User: A methionine sits on a helix of the target, beside a proline-rich loop. The protein is quinol monooxygenase YgiN from Oryzihumus, and the binder is a nanobody, with each chain numbered sequentially.

Target: MTVLVEMDMPMPRELIEALGDKMGVHTKAPEGLVSHVLSETGEGCHVMDIWDSPEMFERFRDSELVPQMMSFLQERGMTPPEHLPDPKYTPVYDLVRGS

Starting nanobody: QVQLVESGGGLVQAGGSLRLSCAASGFTFDIITTAWYRQAPGKEREWVAAITGVGGDPRYADSVKGRFTISRDNAKNTVYLQMNSLKPEDTAVYYCNVFHKFPDGVYRNYWGQGTQVTVSA

The two are predicted to dock like this:
Amino acid sequence: MTVLVEMDMPMPRELIEALGDKMGVHTKAPEGLVSHVLSETGEGCHVMDIWDSPEMFERFRDSELVPQMMSFLQERGMTPPEHLPDPKYTPVYDLVRGS
Amino acid sequence: QVQLVESGGGLVQAGGSLRLSCAASGFTFDIITTAWYRQAPGKEREWVAAITGVGGDPRYADSVKGRFTISRDNAKNTVYLQMNSLKPEDTAVYYCNVFHKFPDGVYRNYWGQGTQVTVSA
């Protein structure tokens, strides 16, 4: 079931952009990703993705995102985050892409 | 209860060796990426080495590459850091770390209490 996935990431925009570049998310979309939206907040970044299912997002998170994030932070001498925020899943009833 | 306990620190002369151990309770290391960090007085904690749970791929900070070796013994549920050719600059408290999703589905960051390594000139 197609879902909206939302999370608040307490990382600065510059760091989020560098991680995305390392992972190549703008050249090859992960399986199951329908749309990927990042917006800047006062405390970090808000993720608003649409995925074909929660399971496909979680598979990507556990197999790609978390390992790549940890390697990325370690290469920069940075400590890991205290935790990841829990994703919020909302069913998607209608999706229209603008022109 | 998840706990990490470091041991094996001590005083050693420059050029010497030490082996640090990180023993886990409340989980097993077999699929969990485990890392060593260190914190010298007046400095921020910095990454030293990591080993993945599956496949056991080791990675090292540039400052320790070629001198330190991370390894895992799943039978003993223990991760090791072999430190060779020690320098005074390696003096720090060394911390074991995991960042892992447990059965509740939430990723958490866990640290041990640390073990002191002092390298005399």

How do they meet?

Expert: That methionine, Met70, lies in a helical stretch of the target running from Arg61 to Gln74, followed by a loop through Pro80, Leu84 and Asp86. The nanobody covers the site with CDR3, CDR2 and part of its framework. All structures and outcomes here come from a prediction model, and real binding may differ.

User: Binder Phe99, in CDR3, rests against target Val66, Met70, Pro81, His83 and Leu84. What does Phe99Ile do?

Expert: Computed binding goes down sharply, and the model cannot place the nanobody reliably. Isoleucine is smaller and branches close to the backbone, so it probably fits this largely hydrophobic patch poorly. The starting design remains the template for further mutations.

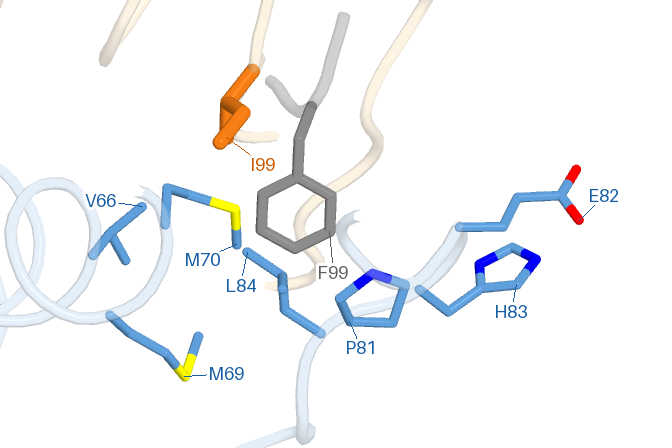
Phe99Ile is shown near target Val66, Met70 and Leu84, with the old side chain gray, the new one orange and target residues blue. Throughout, dashed lines are the polar contacts of just the one model drawn; some don't hold up in repeat predictions, and the text doesn't count them.

User: What about Val54Ser, Pro58Thr and Asn109Phe? The CDR2 pair has no stable contacts, while Asn109 in CDR3 touches target Pro80 and hydrogen-bonds to the backbone of Pro81 and Glu82.

Expert: This variant ranks far worse, with no dependable binding mode. Phenylalanine cannot make asparagine's side-chain hydrogen bond and might crowd binder Phe99, but any of the mutations could be responsible.

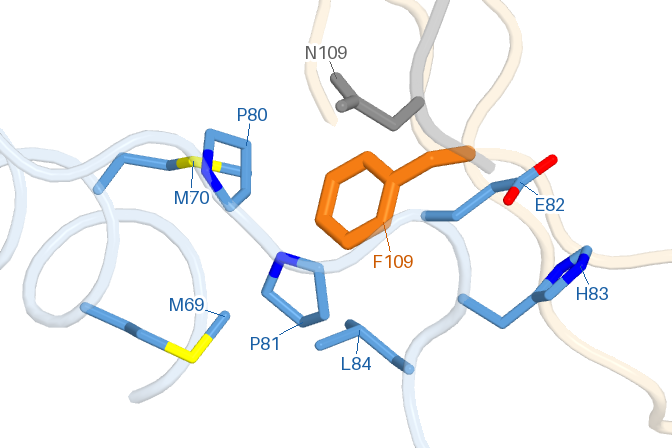
Asn109Phe is shown with target Met70, Pro80, Pro81 and Glu82.

User: Suppose Asn109Phe comes with Phe99Leu and Thr33Glu instead. Thr33, in CDR1, has no regular partner on the target.

Expert: The variant ranks better and becomes the template. Phe109 lies against target Met70, Pro80, Pro81 and Leu84, while Leu99 keeps only Met70. Glu33 hydrogen-bonds to target Gln74. Binder Gly105 gains a backbone hydrogen bond to target Arg61, and binder Arg59 loses its bond to Ser71. Leucine may leave room for the new ring, though no mutation can be credited alone.

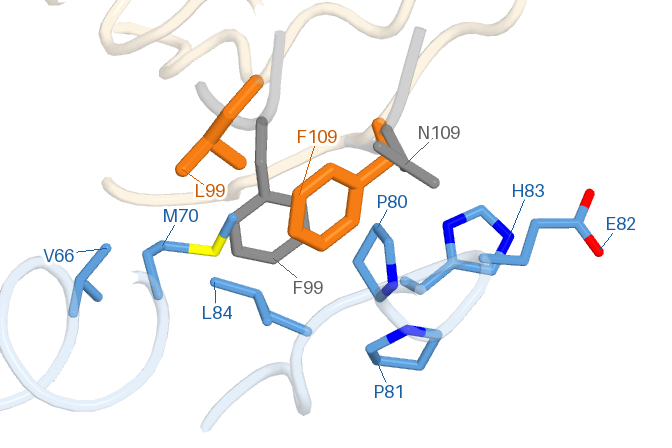
Phe99Leu and Asn109Phe are shown with target Met70, Pro80, Pro81 and Leu84.

User: How about Asn97Ser, Lys101His, Gly105Phe and Phe109Met, all in CDR3? Asn97 grazes target Pro80, and Lys101 forms a salt bridge with Asp62 near the like-charged Arg61. Gly105 and Phe109 have the contacts just described.

Expert: Predicted affinity falls steeply, and no convincing complex emerges. Mostly neutral histidine would weaken the salt bridge, methionine lacks the ring, and replacing glycine may strain the loop. These effects cannot be separated.

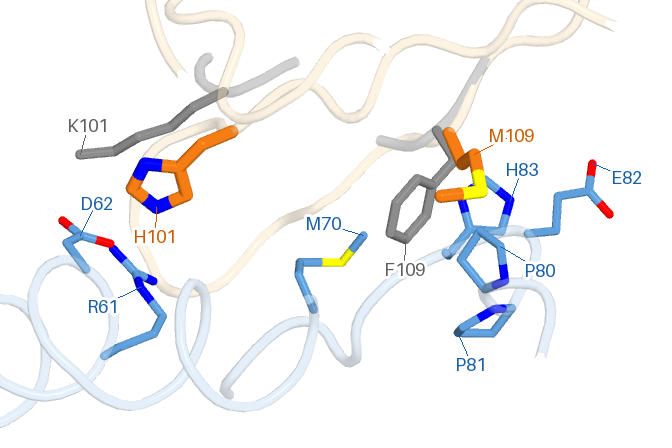
Phe109Met and Lys101His are overlaid on the template's pose, with target Arg61, Asp62, Met70 and Pro80.

User: And Phe29Asn, Glu33Thr and Phe109Arg? Phe29 in CDR1 has no lasting contact, Glu33 bonds to target Gln74, and Phe109 sits between helix and loop.

Expert: They are predicted to be very harmful, leaving the nanobody's position uncertain. Arginine would bring charge into a nonpolar patch, and threonine is probably too short to reach Gln74. Phe29 may also support CDR1's shape.

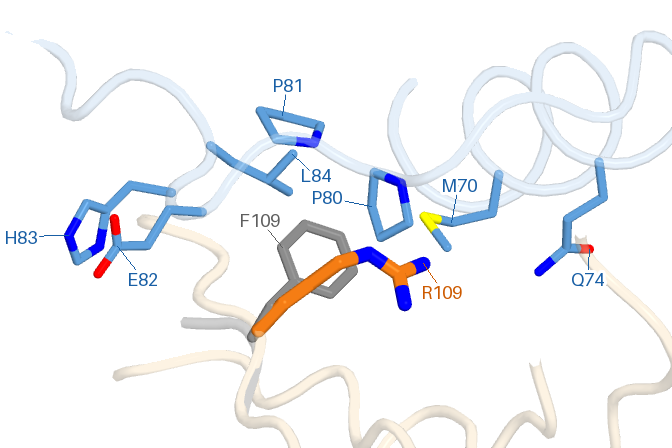
Phe109Arg is overlaid on the template's pose, with target Met70, Pro80, Pro81 and Leu84.

User: What follows from Asn97Leu, Val106Ile and Tyr107Gln in CDR3? Asn97 and Val106 only brush target Pro80 and Asp86, respectively. Tyr107 leans on Arg61, Val66 and Leu84 and hydrogen-bonds to Asp62.

Expert: Computed binding goes down. Gln107 keeps target Asp62 and Leu84 but loses Arg61 and Val66. Leu97 settles against Pro80, and Ile106 still hardly reaches Asp86. Binder Glu33 picks up the Met70 contact that Leu99 drops, and Lys101 presses closer to Asp62. Losing the tyrosine ring plausibly outweighs the gains.

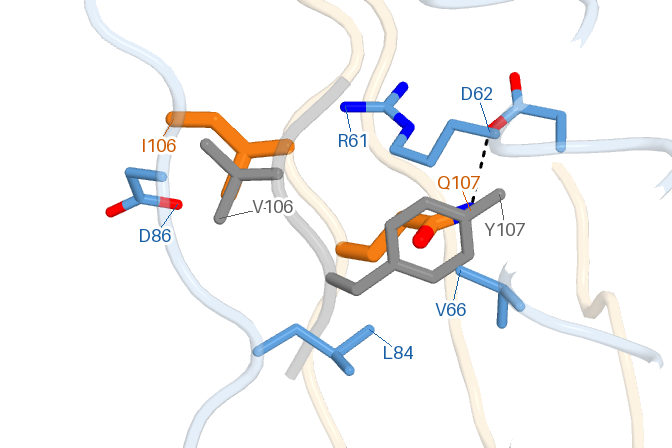
Tyr107Gln and Val106Ile are shown with target Arg61, Asp62, Val66, Leu84 and Asp86.

User: Take Lys101Arg, Gly105Ala and Arg108Leu in CDR3. Lys101 and Arg108 form salt bridges with target Asp62 and Asp86, respectively, and Gly105's backbone bonds to Arg61.

Expert: The variant ranks far worse and has no trustworthy pose. Leucine cannot form a salt bridge, a bulkier cation may sit badly beside target Arg61, and alanine restricts the backbone. Which matters most is unresolved.

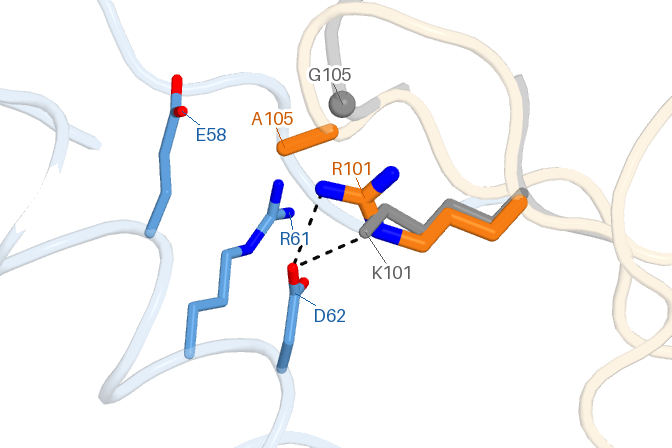
Gly105Ala and Lys101Arg are shown with target Glu58, Arg61 and Asp62.

User: What about Asp30Gly in CDR1, with Phe102Asp, Asp104Ser and Val106Ser in CDR3? Only Val106 meets the target, lightly, at Asp86.

Expert: Predicted affinity rises, making this the template. Ser106 hydrogen-bonds to target Asp86, and binder Tyr107 and Phe109 gain backbone-to-backbone bonds with Leu84 and Glu82. The other new residues make no consistent contact. A small hydroxyl suits a carboxylate and may help align the two backbones, although the companion mutations could contribute.

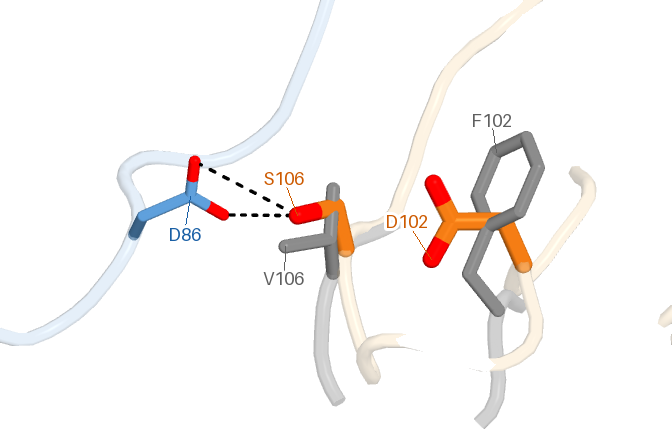
Val106Ser and Phe102Asp are shown with target Asp86.

User: Binder Pro103, in CDR3, stays clear of the target. Does Pro103Ser matter?

Expert: It is predicted to be harmless, with about the same rank, and the template is unchanged. Serine also makes no stable contact, so the loop apparently manages without proline's rigidity.

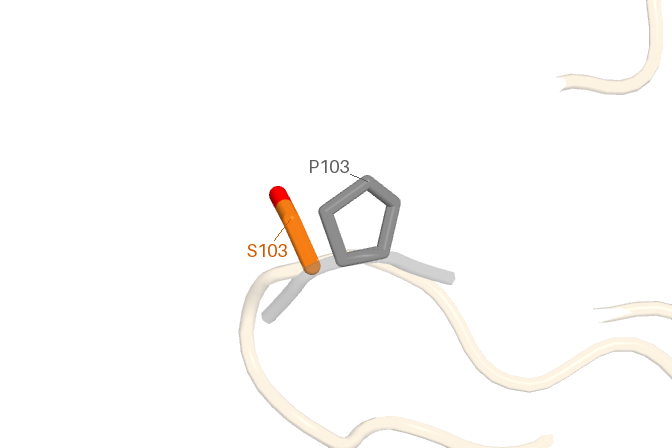
Pro103Ser is shown with no target residue close enough to draw.

User: Binder Glu33 now lies against target Met70 as well as bonding to Gln74. What happens with Glu33Val?

Expert: It is predicted to diminish binding greatly. Valine retains Met70 but cannot bond to Gln74, and binder Arg59 loses its bond there too. The framework contacts shift: Arg45 leaves target Thr79, Tyr37 bonds to the Met78 backbone, and Trp47 meets Gly77. Glutamate likely holds together a polar network around Gln74.

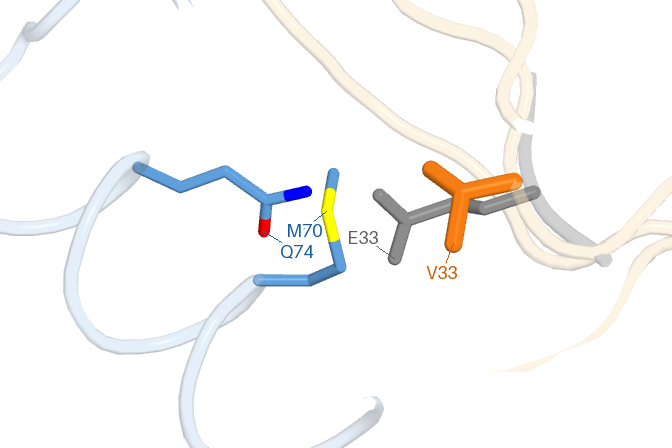
Glu33Val is shown with target Met70 and Gln74.

User: Consider Lys101Ser, Ser106Asn, Tyr107Arg and Arg108Lys. Lys101 pairs with target Asp62, Ser106 bonds to Asp86, Tyr107 spans Arg61 to Leu84, and Arg108 now rests on His83.

Expert: Computed binding goes down heavily, and the model finds no reliable arrangement. The variant gives up a salt bridge and an aromatic ring while putting positive charge near target Arg61. Any of these could contribute.

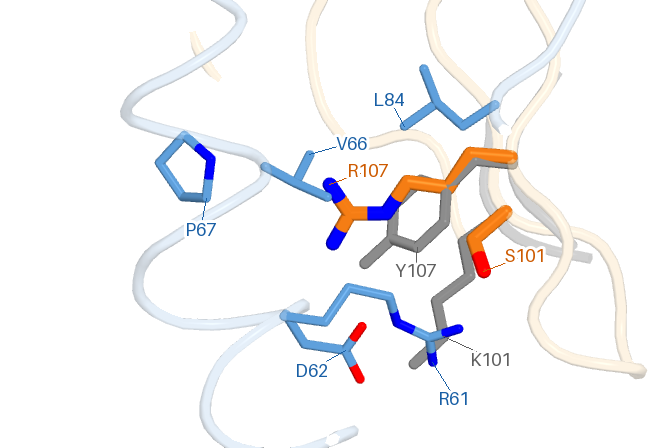
Tyr107Arg and Lys101Ser are overlaid on the template's pose, with target Arg61, Asp62, Val66 and Leu84.

User: Binder Pro58, in CDR2, has no persistent target contact. What does Pro58Thr do alone?

Expert: It is predicted to be helpful and is carried into the template. Thr58 makes no stable contact either, so the contacts do not explain the gain. The result suggests it was not the culprit when combined with Val54Ser and Asn109Phe, though the background differs.

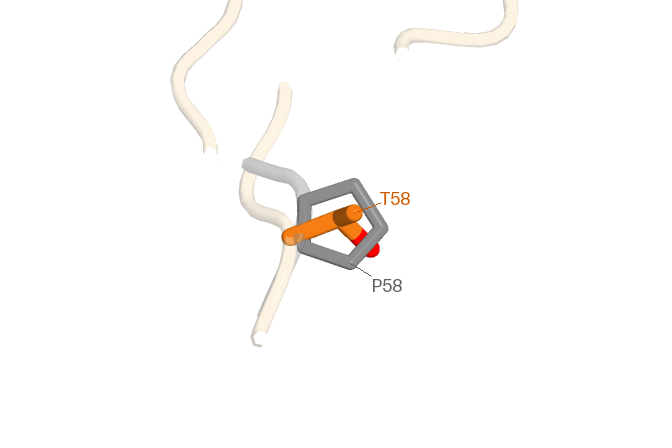
Pro58Thr is shown with no target residue near enough to draw.

User: And Arg108Glu, where the binder's arginine lies against target His83?

Expert: That ranks worse. Glutamate only skims His83 and Glu82. The shorter side chain offers less surface, and its charge probably suits this acidic loop poorly.

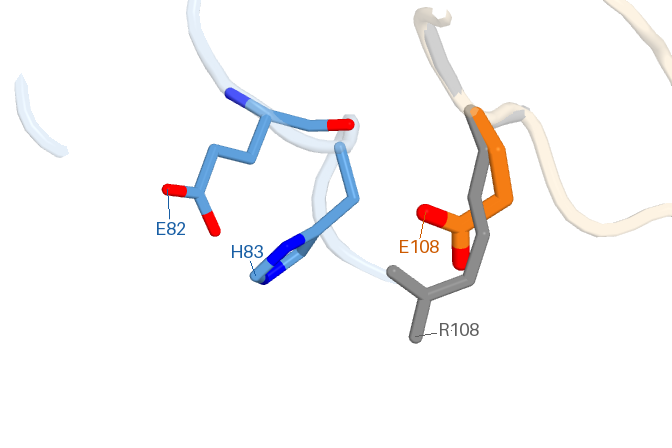
Arg108Glu is shown with target Glu82 and His83.

User: What about Ser106Glu, replacing the serine that hydrogen-bonds to target Asp86?

Expert: Predicted affinity falls a long way. The bond gives way to two negative charges close together, and repulsion is the likely cause. A new contact between binder Trp111 and target Thr79 does not compensate.

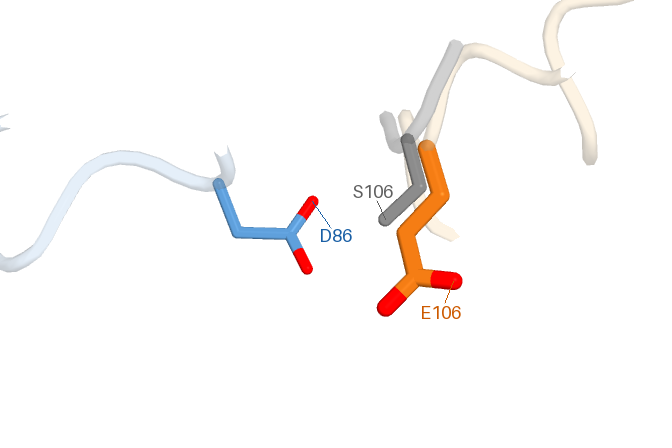
Ser106Glu is shown with target Asp86.

User: How do Leu99Ile, Ser106Arg and Phe109Arg fare? Leu99 touches target Met70, Ser106 bonds to Asp86, and Phe109 covers Met70, Pro80, Pro81, Glu82 and Leu84.

Expert: Together they are predicted to be severely harmful, with no credible pose. Arg106 could in principle pair with target Asp86, but Ile99 and Arg109 probably disrupt the hydrophobic center. Both also appear in earlier variants that rank far worse.

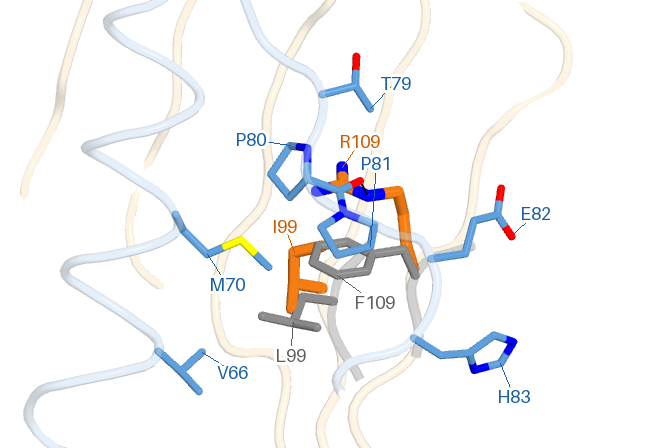
Phe109Arg and Leu99Ile are shown with target Val66, Met70, Pro80 and Pro81.

User: Binder Tyr107 contacts target Arg61, Val66 and Leu84 and bonds to Asp62 and the Leu84 backbone. What does Tyr107Ser do?

Expert: Computed binding goes down markedly. Serine keeps the Leu84 contact and backbone bond, and binder Leu99 now reaches Leu84 too, but the links from position 107 to the helix vanish. This single mutation suggests that tyrosine's ring and hydroxyl matter because they bridge helix and loop.

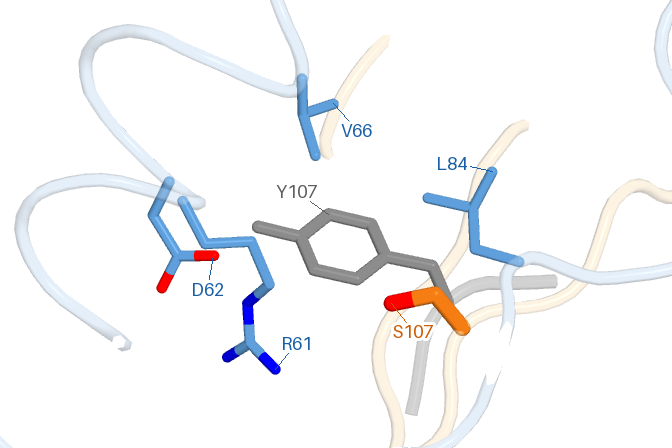
Tyr107Ser is shown with target Arg61, Asp62, Val66 and Leu84.

User: What about Ala35His, Leu99Thr and Phe109Tyr? Ala35 in CDR1 just reaches target Gln74, while Leu99 and Phe109 share Met70.

Expert: This variant ranks far worse, and its placement is unreliable. Threonine and tyrosine would add hydroxyls to a nonpolar patch, and histidine may be too large at 35. The blame cannot be assigned to one mutation.

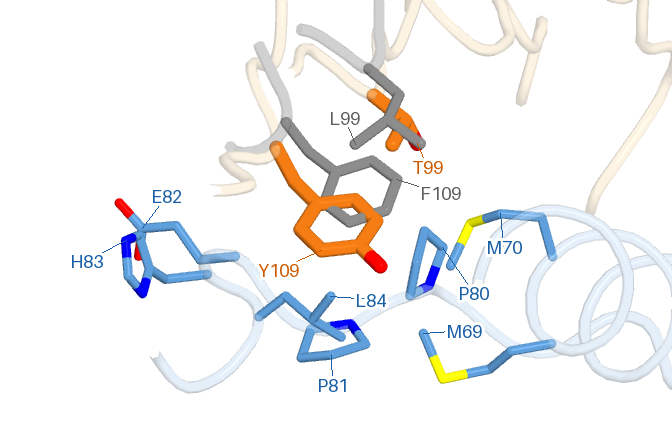
Phe109Tyr and Leu99Thr are shown with target Met70, Pro80, Pro81 and Leu84.

User: Which design is best overall?

Expert: It is the template carrying Asp30Gly, Thr33Glu, Pro58Thr, Phe99Leu, Phe102Asp, Asp104Ser, Val106Ser and Asn109Phe. It ranks far better than the start, and its interface is predicted with confidence.

Final nanobody: QVQLVESGGGLVQAGGSLRLSCAASGFTFGIIETAWYRQAPGKEREWVAAITGVGGDTRYADSVKGRFTISRDNAKNTVYLQMNSLKPEDTAVYYCNVLHKDPSGSYRFYWGQGTQVTVSA

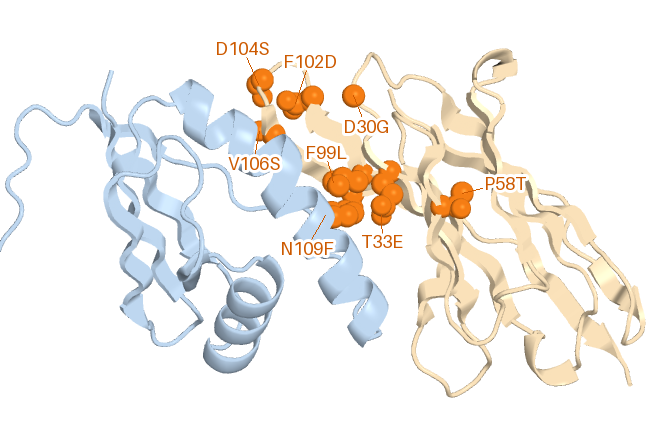
The final complex is shown with the target pale blue, the binder pale orange and side chains that differ from the start as orange spheres.

User: So what does this target want from a binder?

Expert: The predictions favor a hydrophobic center over target Met70, Pro80, Pro81 and Leu84, supplied by binder Leu99 and Phe109 together. Beside it, Tyr107 links helix to loop, and the CDR3 backbone pairs with target Glu82 and Leu84. Framework Tyr37, Arg45 and Trp111 cover target Thr79 and Pro80, with Trp47 against Gln74.

At the rim they favor matched polar groups: binder Glu33 and Arg59 for target Gln74, a small hydroxyl at 106 for Asp86, and Arg108 against His83. Lys101 pairs with target Asp62, though it is never changed alone.

Single mutations argue against isoleucine at 99, valine at 33, serine at 107, and acidic side chains at 106 or 108. Combined variants suggest, less firmly, keeping Gly105 and avoiding charged or polar replacements for Leu99 and Phe109.